Interface changes in a minibinder against a bacterial cytochrome c subunit

The target is the cytochrome c subunit of a bacterial photosynthetic reaction center, or one domain of it. The site spans helices and adjoining loops, and mixes charged, polar and hydrophobic residues.

Target sequence: MTTRFLVASLLVLFATGAISETPKENPKVTELLASIKGKENLPAGEVFKNVKLLKDVPAARLLRIMDMGYSRALGVDCDHCHVEDRWEADEKRPKLAAREMMNMTGQINDMLVKMQNIDNTEPAVNCTTCHRGYVKPALQMK

Starting minibinder, 79 residues: MRSANDLPVVERLLRRYFEAAGDEPGAETAERYLRLARENRSVEAIEALYEAALRLLPDEEDLAAVRTERYDRKYGFFP

Backbone model:
């Protein structure tokens, strides 16, 4: 009786542990995507307030960029940069720093277009290039 | 991956647009401009191409795809 119960419990834990290694969509992003149904392809500046650098990106793309391009790249949740339910507010310094980092990223990618002597025909950087899952980028190899 | 040296969305959609309109001179002009933008590695020419597509293309889904590629080139965003 007790031995069969313990075996069943171990099998369940083993199976769920293996599945939990994959990244999951942030539930807040899922909720926000649902809230813009029918507006997914509109420019983000028409759908959301106070959007500056990403005004013309499709609204659904902006939400995916916030999740996959920022949150995961830095290893943070939405409240690192945002006041929940006041997404447009500029009162948190990490949000302002993200705009500065984006402007730098855009300039670097423009410089990469012009480079003549690299073999990579598709050179690019993004948040992950430097941050790799942490707010502070590493300055040394492991 | 999409980069400044690969403009498949904007190139494909502009070609389709001019071909559907029966505007062979427009299609040839767009094709030359795309080639020159790539060969000269000019950010200004690449950006001008996206701006022209956003003015010319009539379909909302095509406009969204062009805007997506434009931002992916600028900021390194990928699916």
């Amino acid at each position: 009786m007790t031995t069969r119960f313990l075996v069943a419990s171990l099998l369940v834990l083993f199976a769920t542990g293996a599945i939990s290694e994959t990244p999951k969509e942030n539930p807040k992003v899922t909720e926000l995507l649902a809230s813009i149904k029918g507006k997914e392809n509109l420019p983000a500046g028409e759908v959301f307030k106070n959007v500056k650098l990403l005004k013309d990106v499709p609204a659904a793309r902006l939400l995916r960029i916030m999740d996959m391009g920022y949150s995961r790249a830095l290893g943070v949740d939405c409240d690192h940069c945002h006041v929940e339910d006041r997404w447009e507010a500029d009162e948190k310094r990490p949000k302002l720093a993200a705009r500065e980092m984006m402007n730098m990223t855009g300039q670097i990618n423009d410089m990469l277009v012009k480079m003549q002597n690299i073999d990579n025909t598709e050179p690019a950087v993004n948040c992950t290039t430097c941050h790799r899952g942490y707010v502070k980028p590493a300055l040394q190899m492991k | 991956m999409r980069s400044a040296n690969d403009l498949p969305v904007v190139e494909r959609l502009l070609r389709r647009y001019f071909e559907a309109a029966g505007d062979e001179p427009g299609a040839e002009t767009a094709e030359r401009y795309l080639r020159l933008a790539r060969e000269n590695r000019s950010v200004e020419a690449i950006e001008a191409l996206y701006e022209a597509a956003l003015r010319l293309l009539p379909d909302e889904e095509d406009l969204a795809a062009v805007r997506t590629e434009r931002y992916d080139r600028k900021y390194g965003f990928f699916p």

Every statement about binding here rests on assessing predicted structures, so contacts and outcomes alike are computed rather than measured. Each mutant is made from and compared with the current lead, initially the starting design, and all changes are in the binder.

M1F/R41G alters Met1, which has no steady target contact, and Arg41, a loop residue lying against target Gln116. The predicted effect is strongly negative. Neither new residue engages the target, and binder Val43 and Phe77 lose contact with target Val113 and Leu54, respectively. Glycine may both remove useful packing and loosen the loop.

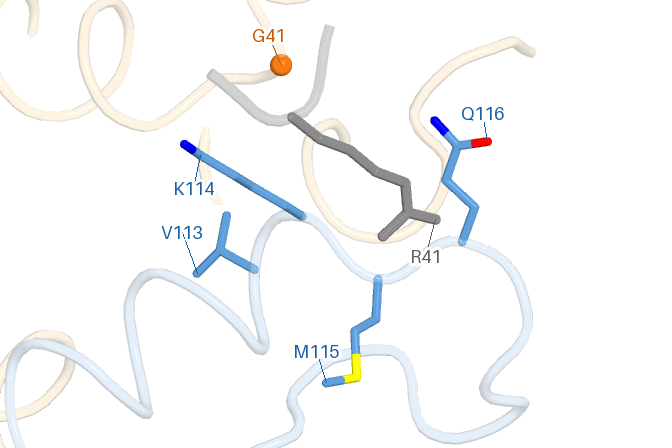
R41G near target Val113, Lys114, Met115 and Gln116, with the old side chain gray, the new residue orange and the target blue. In every panel, a dashed line is a polar contact in that particular model; the description keeps to bonds found in a majority of the models.

In R73E/F78V, the original Arg73 forms a salt bridge with target Asp110, while Phe78 grazes target Arg61, Ala124 and Asn126. This mutant underperforms badly in silico, with no reliable binding pose. Placing a carboxylate beside Asp110 is a plausible cause, although the changes are not separated.

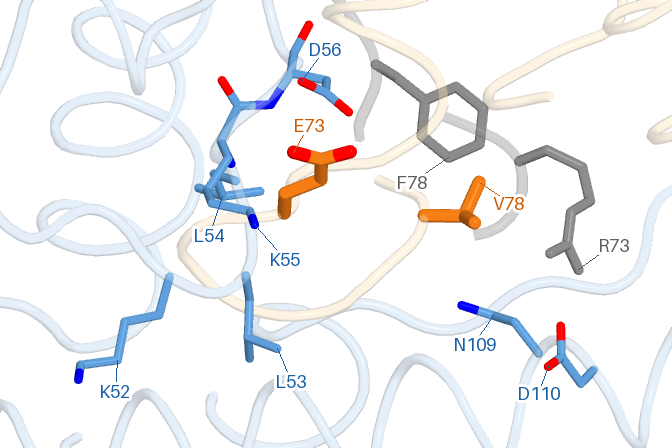
R73E/F78V overlaid on the lead's pose, with target Lys52 to Asp56, Asn109 and Asp110.

R41Q/F77L/F78Q replaces Arg41, next to target Gln116, along with Phe77, which rests on target Leu54 and Ile65, and the lightly engaged Phe78. The combination is predicted to be very harmful. The binder cannot be placed with confidence, perhaps partly because leucine fills the hydrophobic space less fully than a phenyl ring.

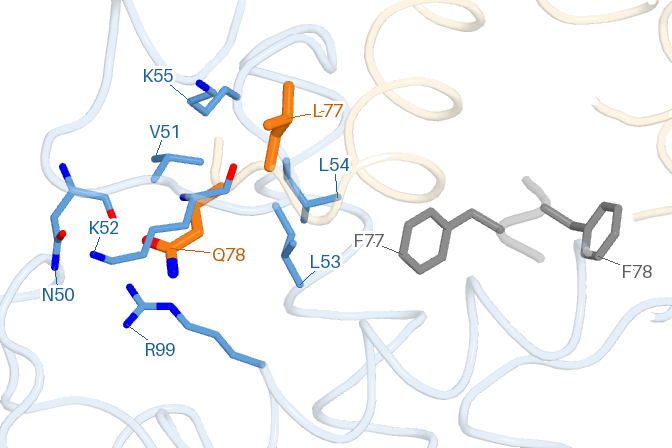
F77L/F78Q overlaid on the lead's pose, with target Asn50 to Lys55 and Arg99.

E60R/G76I changes Glu60, at the edge of target Asn41 and Leu42, and Gly76, whose backbone hydrogen-bonds to target Asn126. The mutant is expected to be a much weaker binder, and its pose is uncertain. Gly76 directly follows the binder's fourth helix, where a branched residue may be unable to make the required turn.

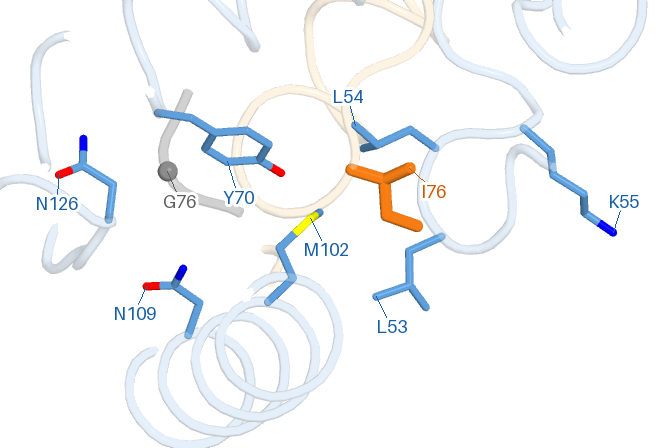
G76I overlaid on the lead's pose, with target residues including Tyr70, Met102, Asn109 and Asn126.

N5G/E60I alters the same marginal Glu60 together with Asn5, which has no steady partner. It is predicted to be beneficial and becomes the current lead. Ile60 packs against target Asn41 and Leu42, and binder Ala64 gains contact with target Pro58. A nonpolar side chain probably suits the leucine better than a carboxylate does, though Gly5 may contribute.

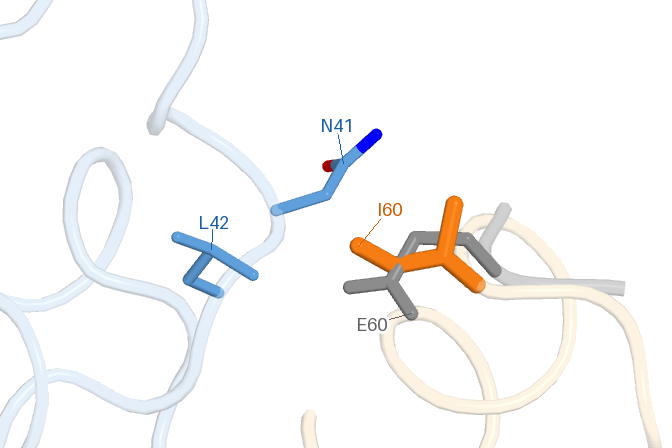
E60I beside target Asn41 and Leu42.

E39R/Y75F/P79F changes Tyr75, which lies on target Met102 and Gly106, plus Glu39 and Pro79, which lack steady contacts. The result is predicted to be neutral, and the lead stands. Phe75 retains the packing and Phe79 reaches target Arg61, Arg64, Ile65 and Met68, while binder Arg2 loses a hydrogen bond to target Thr121. Gains and losses may cancel.

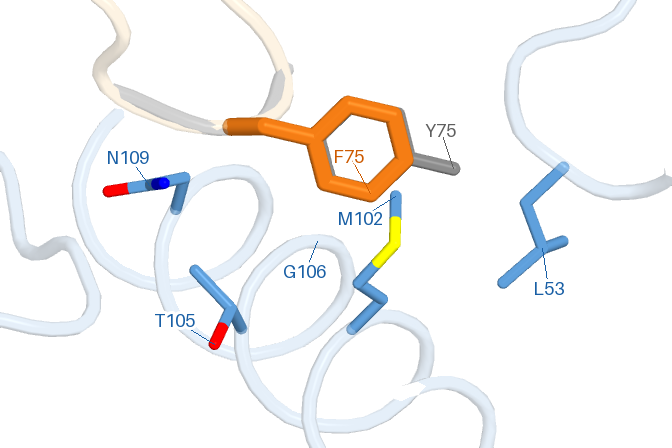
Y75F with target Leu53, Met102, Thr105, Gly106 and Asn109.

R2F/F78M replaces Arg2, whose backbone makes that bond to Thr121, and Phe78, which only brushes target Arg61. The pair is predicted to be highly deleterious. No dependable pose emerges, and the modest original contacts do not explain so large a loss.

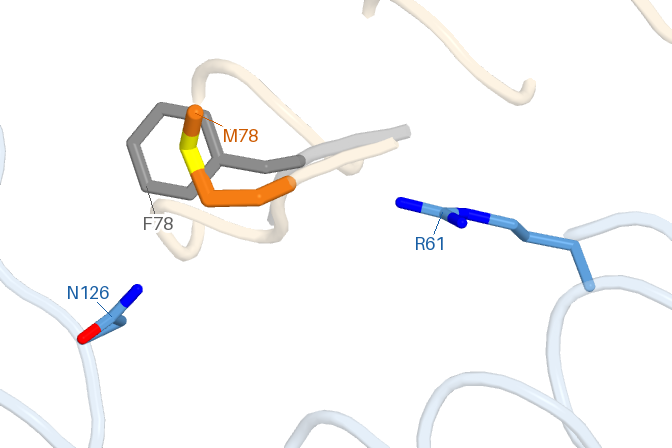
F78M near target Arg61 and Asn126.

P25E/P79F replaces prolines in the second helix and at the C-terminus, neither in steady contact with the target. The mutant outperforms the current lead in silico and replaces it. Glu25 makes no steady contact, whereas Phe79 lies against target Arg61, Arg64, Ile65, Met68 and Gly69. Covering this partly hydrophobic helical patch likely helps, in which case the accompanying changes in E39R/Y75F/P79F may have masked the benefit.

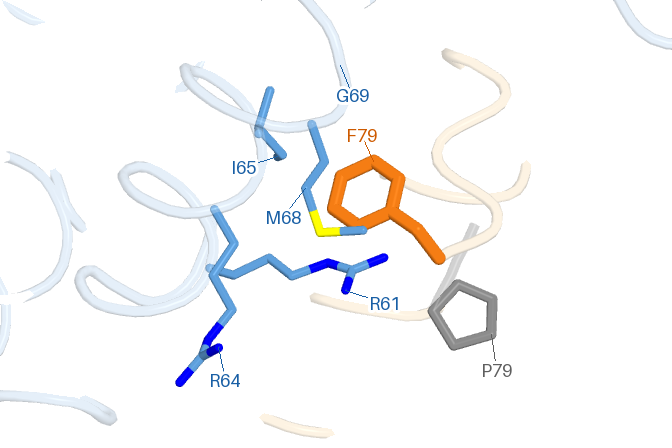
P79F with target Arg61, Arg64, Ile65, Met68 and Gly69.

In R2N/T68I/F78K, Thr68 originally rests on target Arg61, Arg2 skims target Thr121 and Glu122, and Phe78 skims target Ala124. The set is predicted to be harmless but brings no gain and is not kept. Ile68 adds contact with target Pro58, possibly offset by contacts lost at binder Arg67 and Phe77.

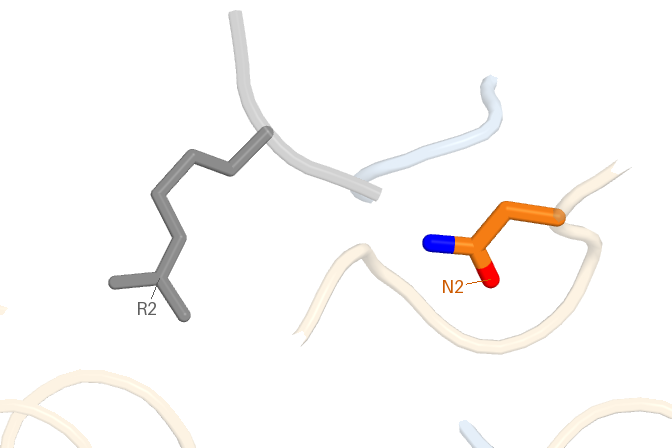
R2N with the lead overlaid on the mutant's pose and no target residue close enough to draw.

R2Y/V43D changes the peripheral Arg2 and Val43, which sits in the third helix against target Asp110, Val113 and Lys114. A far weaker binder is expected. Neither replacement holds a target contact, and binder Arg41 loses its packing on Val113 and Lys114. Aspartate is probably a poor match for a nonpolar contact beside an acidic residue.

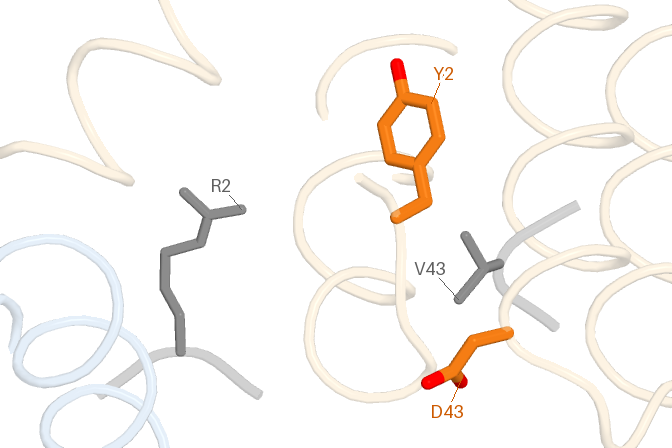
R2Y/V43D with the lead overlaid on the mutant's pose and no target residue near enough to show.

V43A/Y75V shrinks both Val43 and Tyr75, the ring covering target Met102 and Gly106. The predicted effect is large and negative, leaving no trustworthy pose. Either smaller side chain could leave a gap against this target helix.

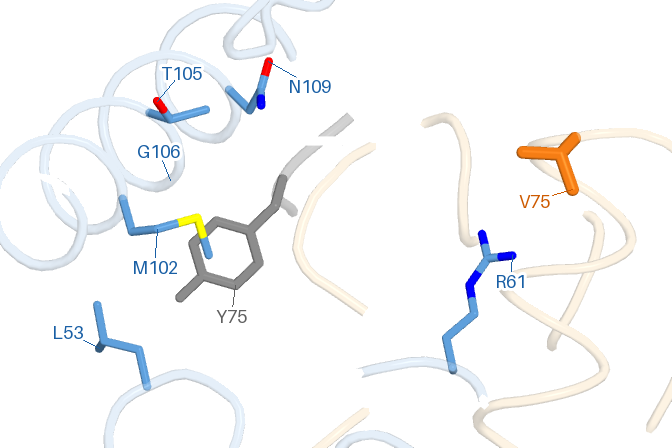
Y75V overlaid on the lead's pose, with target residues including Met102, Thr105 and Gly106.

M1H/R67E alters the unengaged Met1 and Arg67, which lies along target Asp56 and Pro58. In silico, the mutant underperforms by a wide margin. Its placement is unresolved, but repulsion between the new glutamate and Asp56 is a reasonable inference.

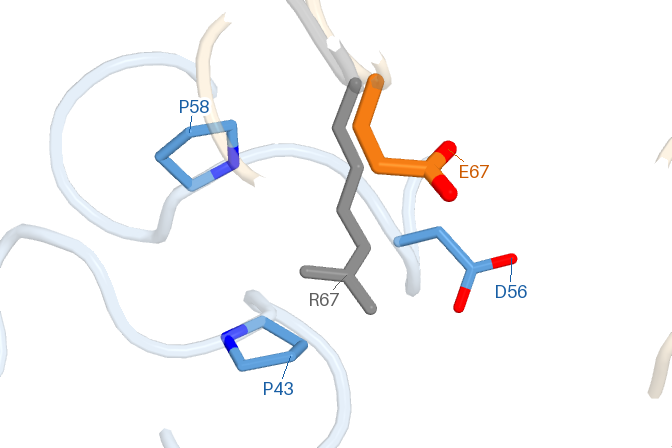
R67E near target Pro43, Asp56 and Pro58.

Y71F/R73V changes Arg73, the partner of target Asp110, and Tyr71, which hydrogen-bonds to the target backbone at Leu53 and Asp56 and packs along that loop. It is predicted to be severely harmful, and no convincing complex forms. Loss of the salt bridge, the tyrosine hydroxyl or both could be responsible.

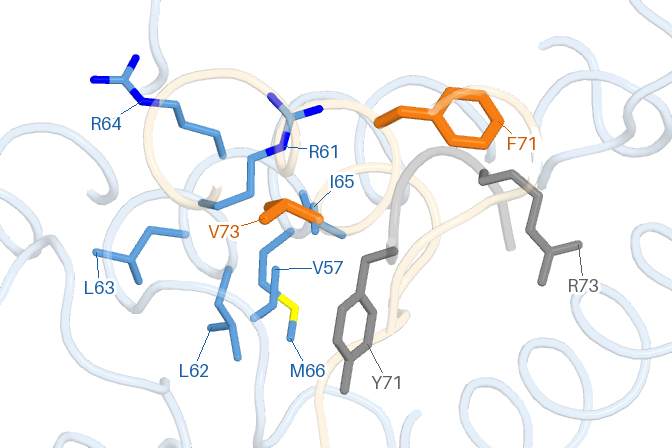
Y71F/R73V overlaid on the lead's pose, with target Val57 and Arg61 to Met66.

D6P/E28R/N40E replaces Asp6 in the N-terminal loop and Glu28 and Asn40 in the second helix, none with a steady target contact. The changes are predicted to be helpful and are all carried forward. Of the new residues, only Pro6 meets the target, at Glu122. Removing a negative charge near that glutamate and stiffening the loop may help, though the other changes could act indirectly.

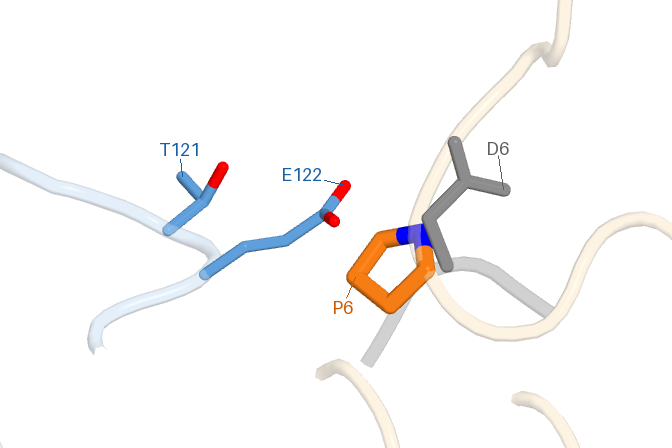
D6P beside target Thr121 and Glu122.

V43N/E61D/R67Y changes Val43 on the target's Val113 patch, Glu61 at the fringe of target Asn41, and Arg67 on target Asp56 and Pro58. The mutant underperforms in silico. Asn43 hydrogen-bonds to the backbone of target Asp110, and Asp61 to target Asn41, but packing on target Lys114 is lost at position 43 and Tyr67 misses Pro58. Binder Ile46 also leaves Val113, so the new polar bonds apparently fail to repay the lost packing.

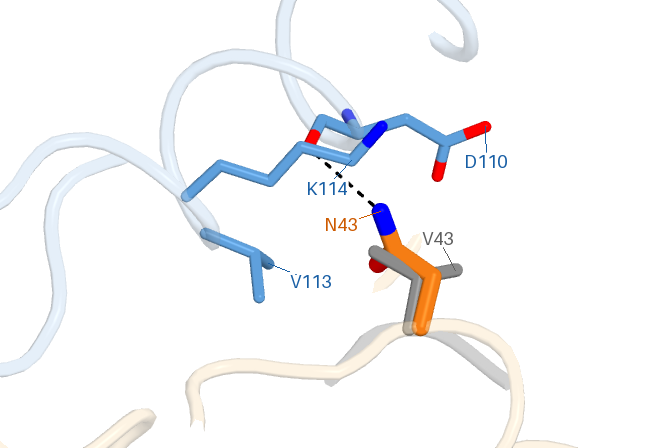
V43N with target Asp110, Val113 and Lys114.

R41Q/R67K replaces the same Arg67 and also Arg41, which now lies across target Val113, Lys114 and Gln116 and hydrogen-bonds to the Met115 backbone. This pair is predicted to be deleterious. Gln41 bonds to the target backbone but packs only against Val113, and Lys67 makes merely glancing contacts. Arginine's reach and broad, flat end may matter at either position.

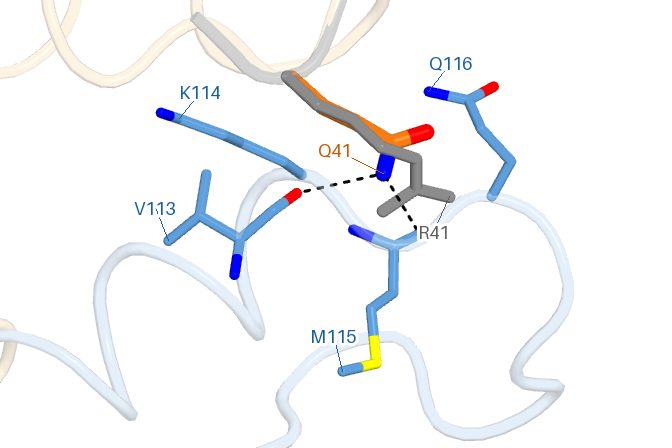
R41Q with target Val113, Lys114, Met115 and Gln116.

Y71A/F78V removes the Tyr71 ring from the target's Leu53 to Val57 loop and changes Phe78, which grazes target Ala124. The predicted effect is neutral, and the lead is retained. Ala71 scarcely reaches Val57, while binder Tyr75 takes over contact with target Leu54 from Phe77, perhaps compensating. This tolerance points to Arg73 as the likelier source of the losses in R73E/F78V and Y71F/R73V.

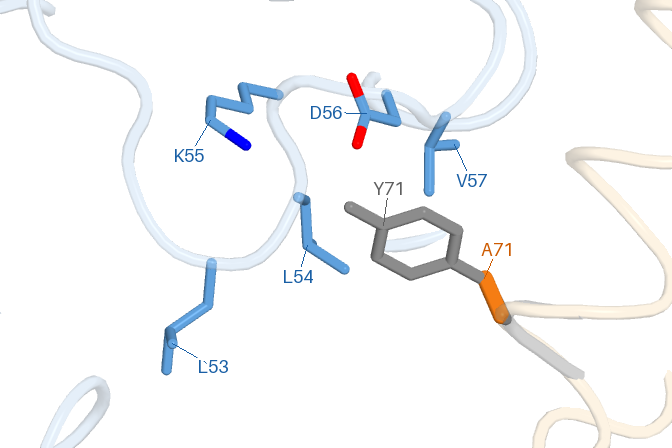
Y71A beside target Leu53 to Val57.

R41E/I60V/Y75I alters Arg41 on target Val113 to Gln116, Ile60 on target Asn41 and Leu42, and Tyr75 on target Met102 and Gly106. The mutant is expected to bind far more weakly. Glu41 and Ile75 make only faint contacts, and Val60 loses Leu42. Poorer packing at any of these positions could contribute.

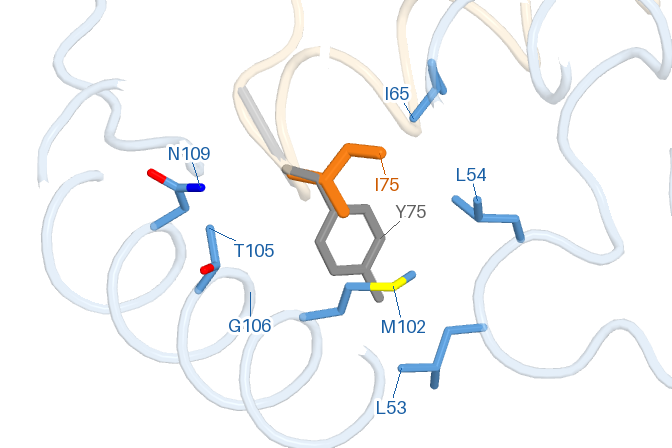
Y75I with target residues including Leu54, Ile65, Met102 and Gly106.

P6D/I60E restores the starting residues in place of Pro6, on target Glu122, and Ile60, on target Asn41 and Leu42. The reversion is predicted to be harmful. Neither acidic residue keeps a steady contact, supporting a role for one or both positions in the earlier gains.

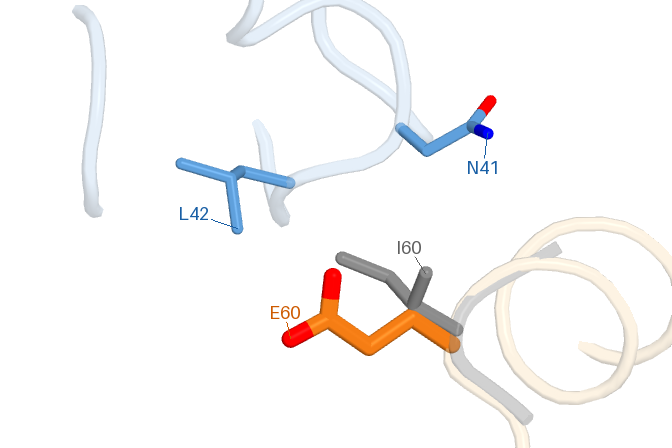
I60E near target Asn41 and Leu42.

The best design overall carries N5G/D6P/P25E/E28R/N40E/E60I/P79F and is expected to be a much stronger binder than the starting design.

Final sequence: MRSAGPLPVVERLLRRYFEAAGDEEGARTAERYLRLAREERSVEAIEALYEAALRLLPDIEDLAAVRTERYDRKYGFFF

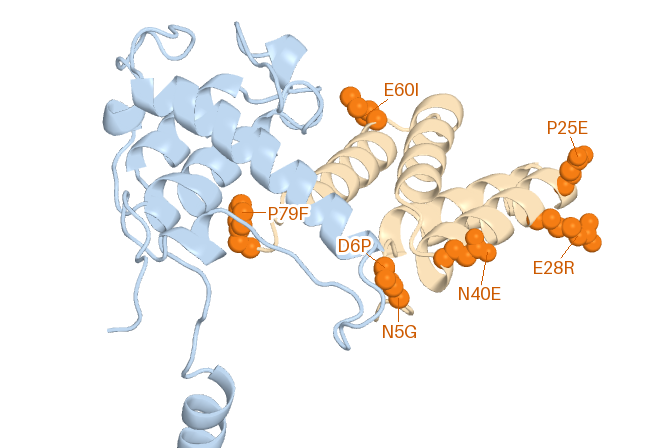
The final complex, with the target pale blue, the binder pale orange and side chains that differ from the start as orange spheres.

The predictions favor an interface carried by the binder's fourth helix and C-terminal tail, supported by positions 41 and 43. They favor arginine at 73 to pair with target Asp110, at 67 beside target Asp56, and at 41 along target Val113 to Gln116. Binder Asp72 and Lys74 also form modelled salt bridges, with target Arg61 and Asp110, but are untested.

For packing, the predictions favor valine at 43 against target Val113, isoleucine at 60 against target Leu42, proline at 6 beside target Glu122, and an aromatic ring at 75 over target Met102 and Gly106. In the tail, they favor glycine at 76 and phenylalanines at 77 and 79 around target Ile65. Positions 71 and 78 tolerate some substitutions, despite the extensive contacts of Tyr71. The changes to avoid are acidic residues at binder positions 6, 41, 43, 60, 67 and 73, smaller or polar residues at 43, and branched aliphatic residues at 75 or 76. Because every mutant combines changes, each of these single-position preferences remains an inference.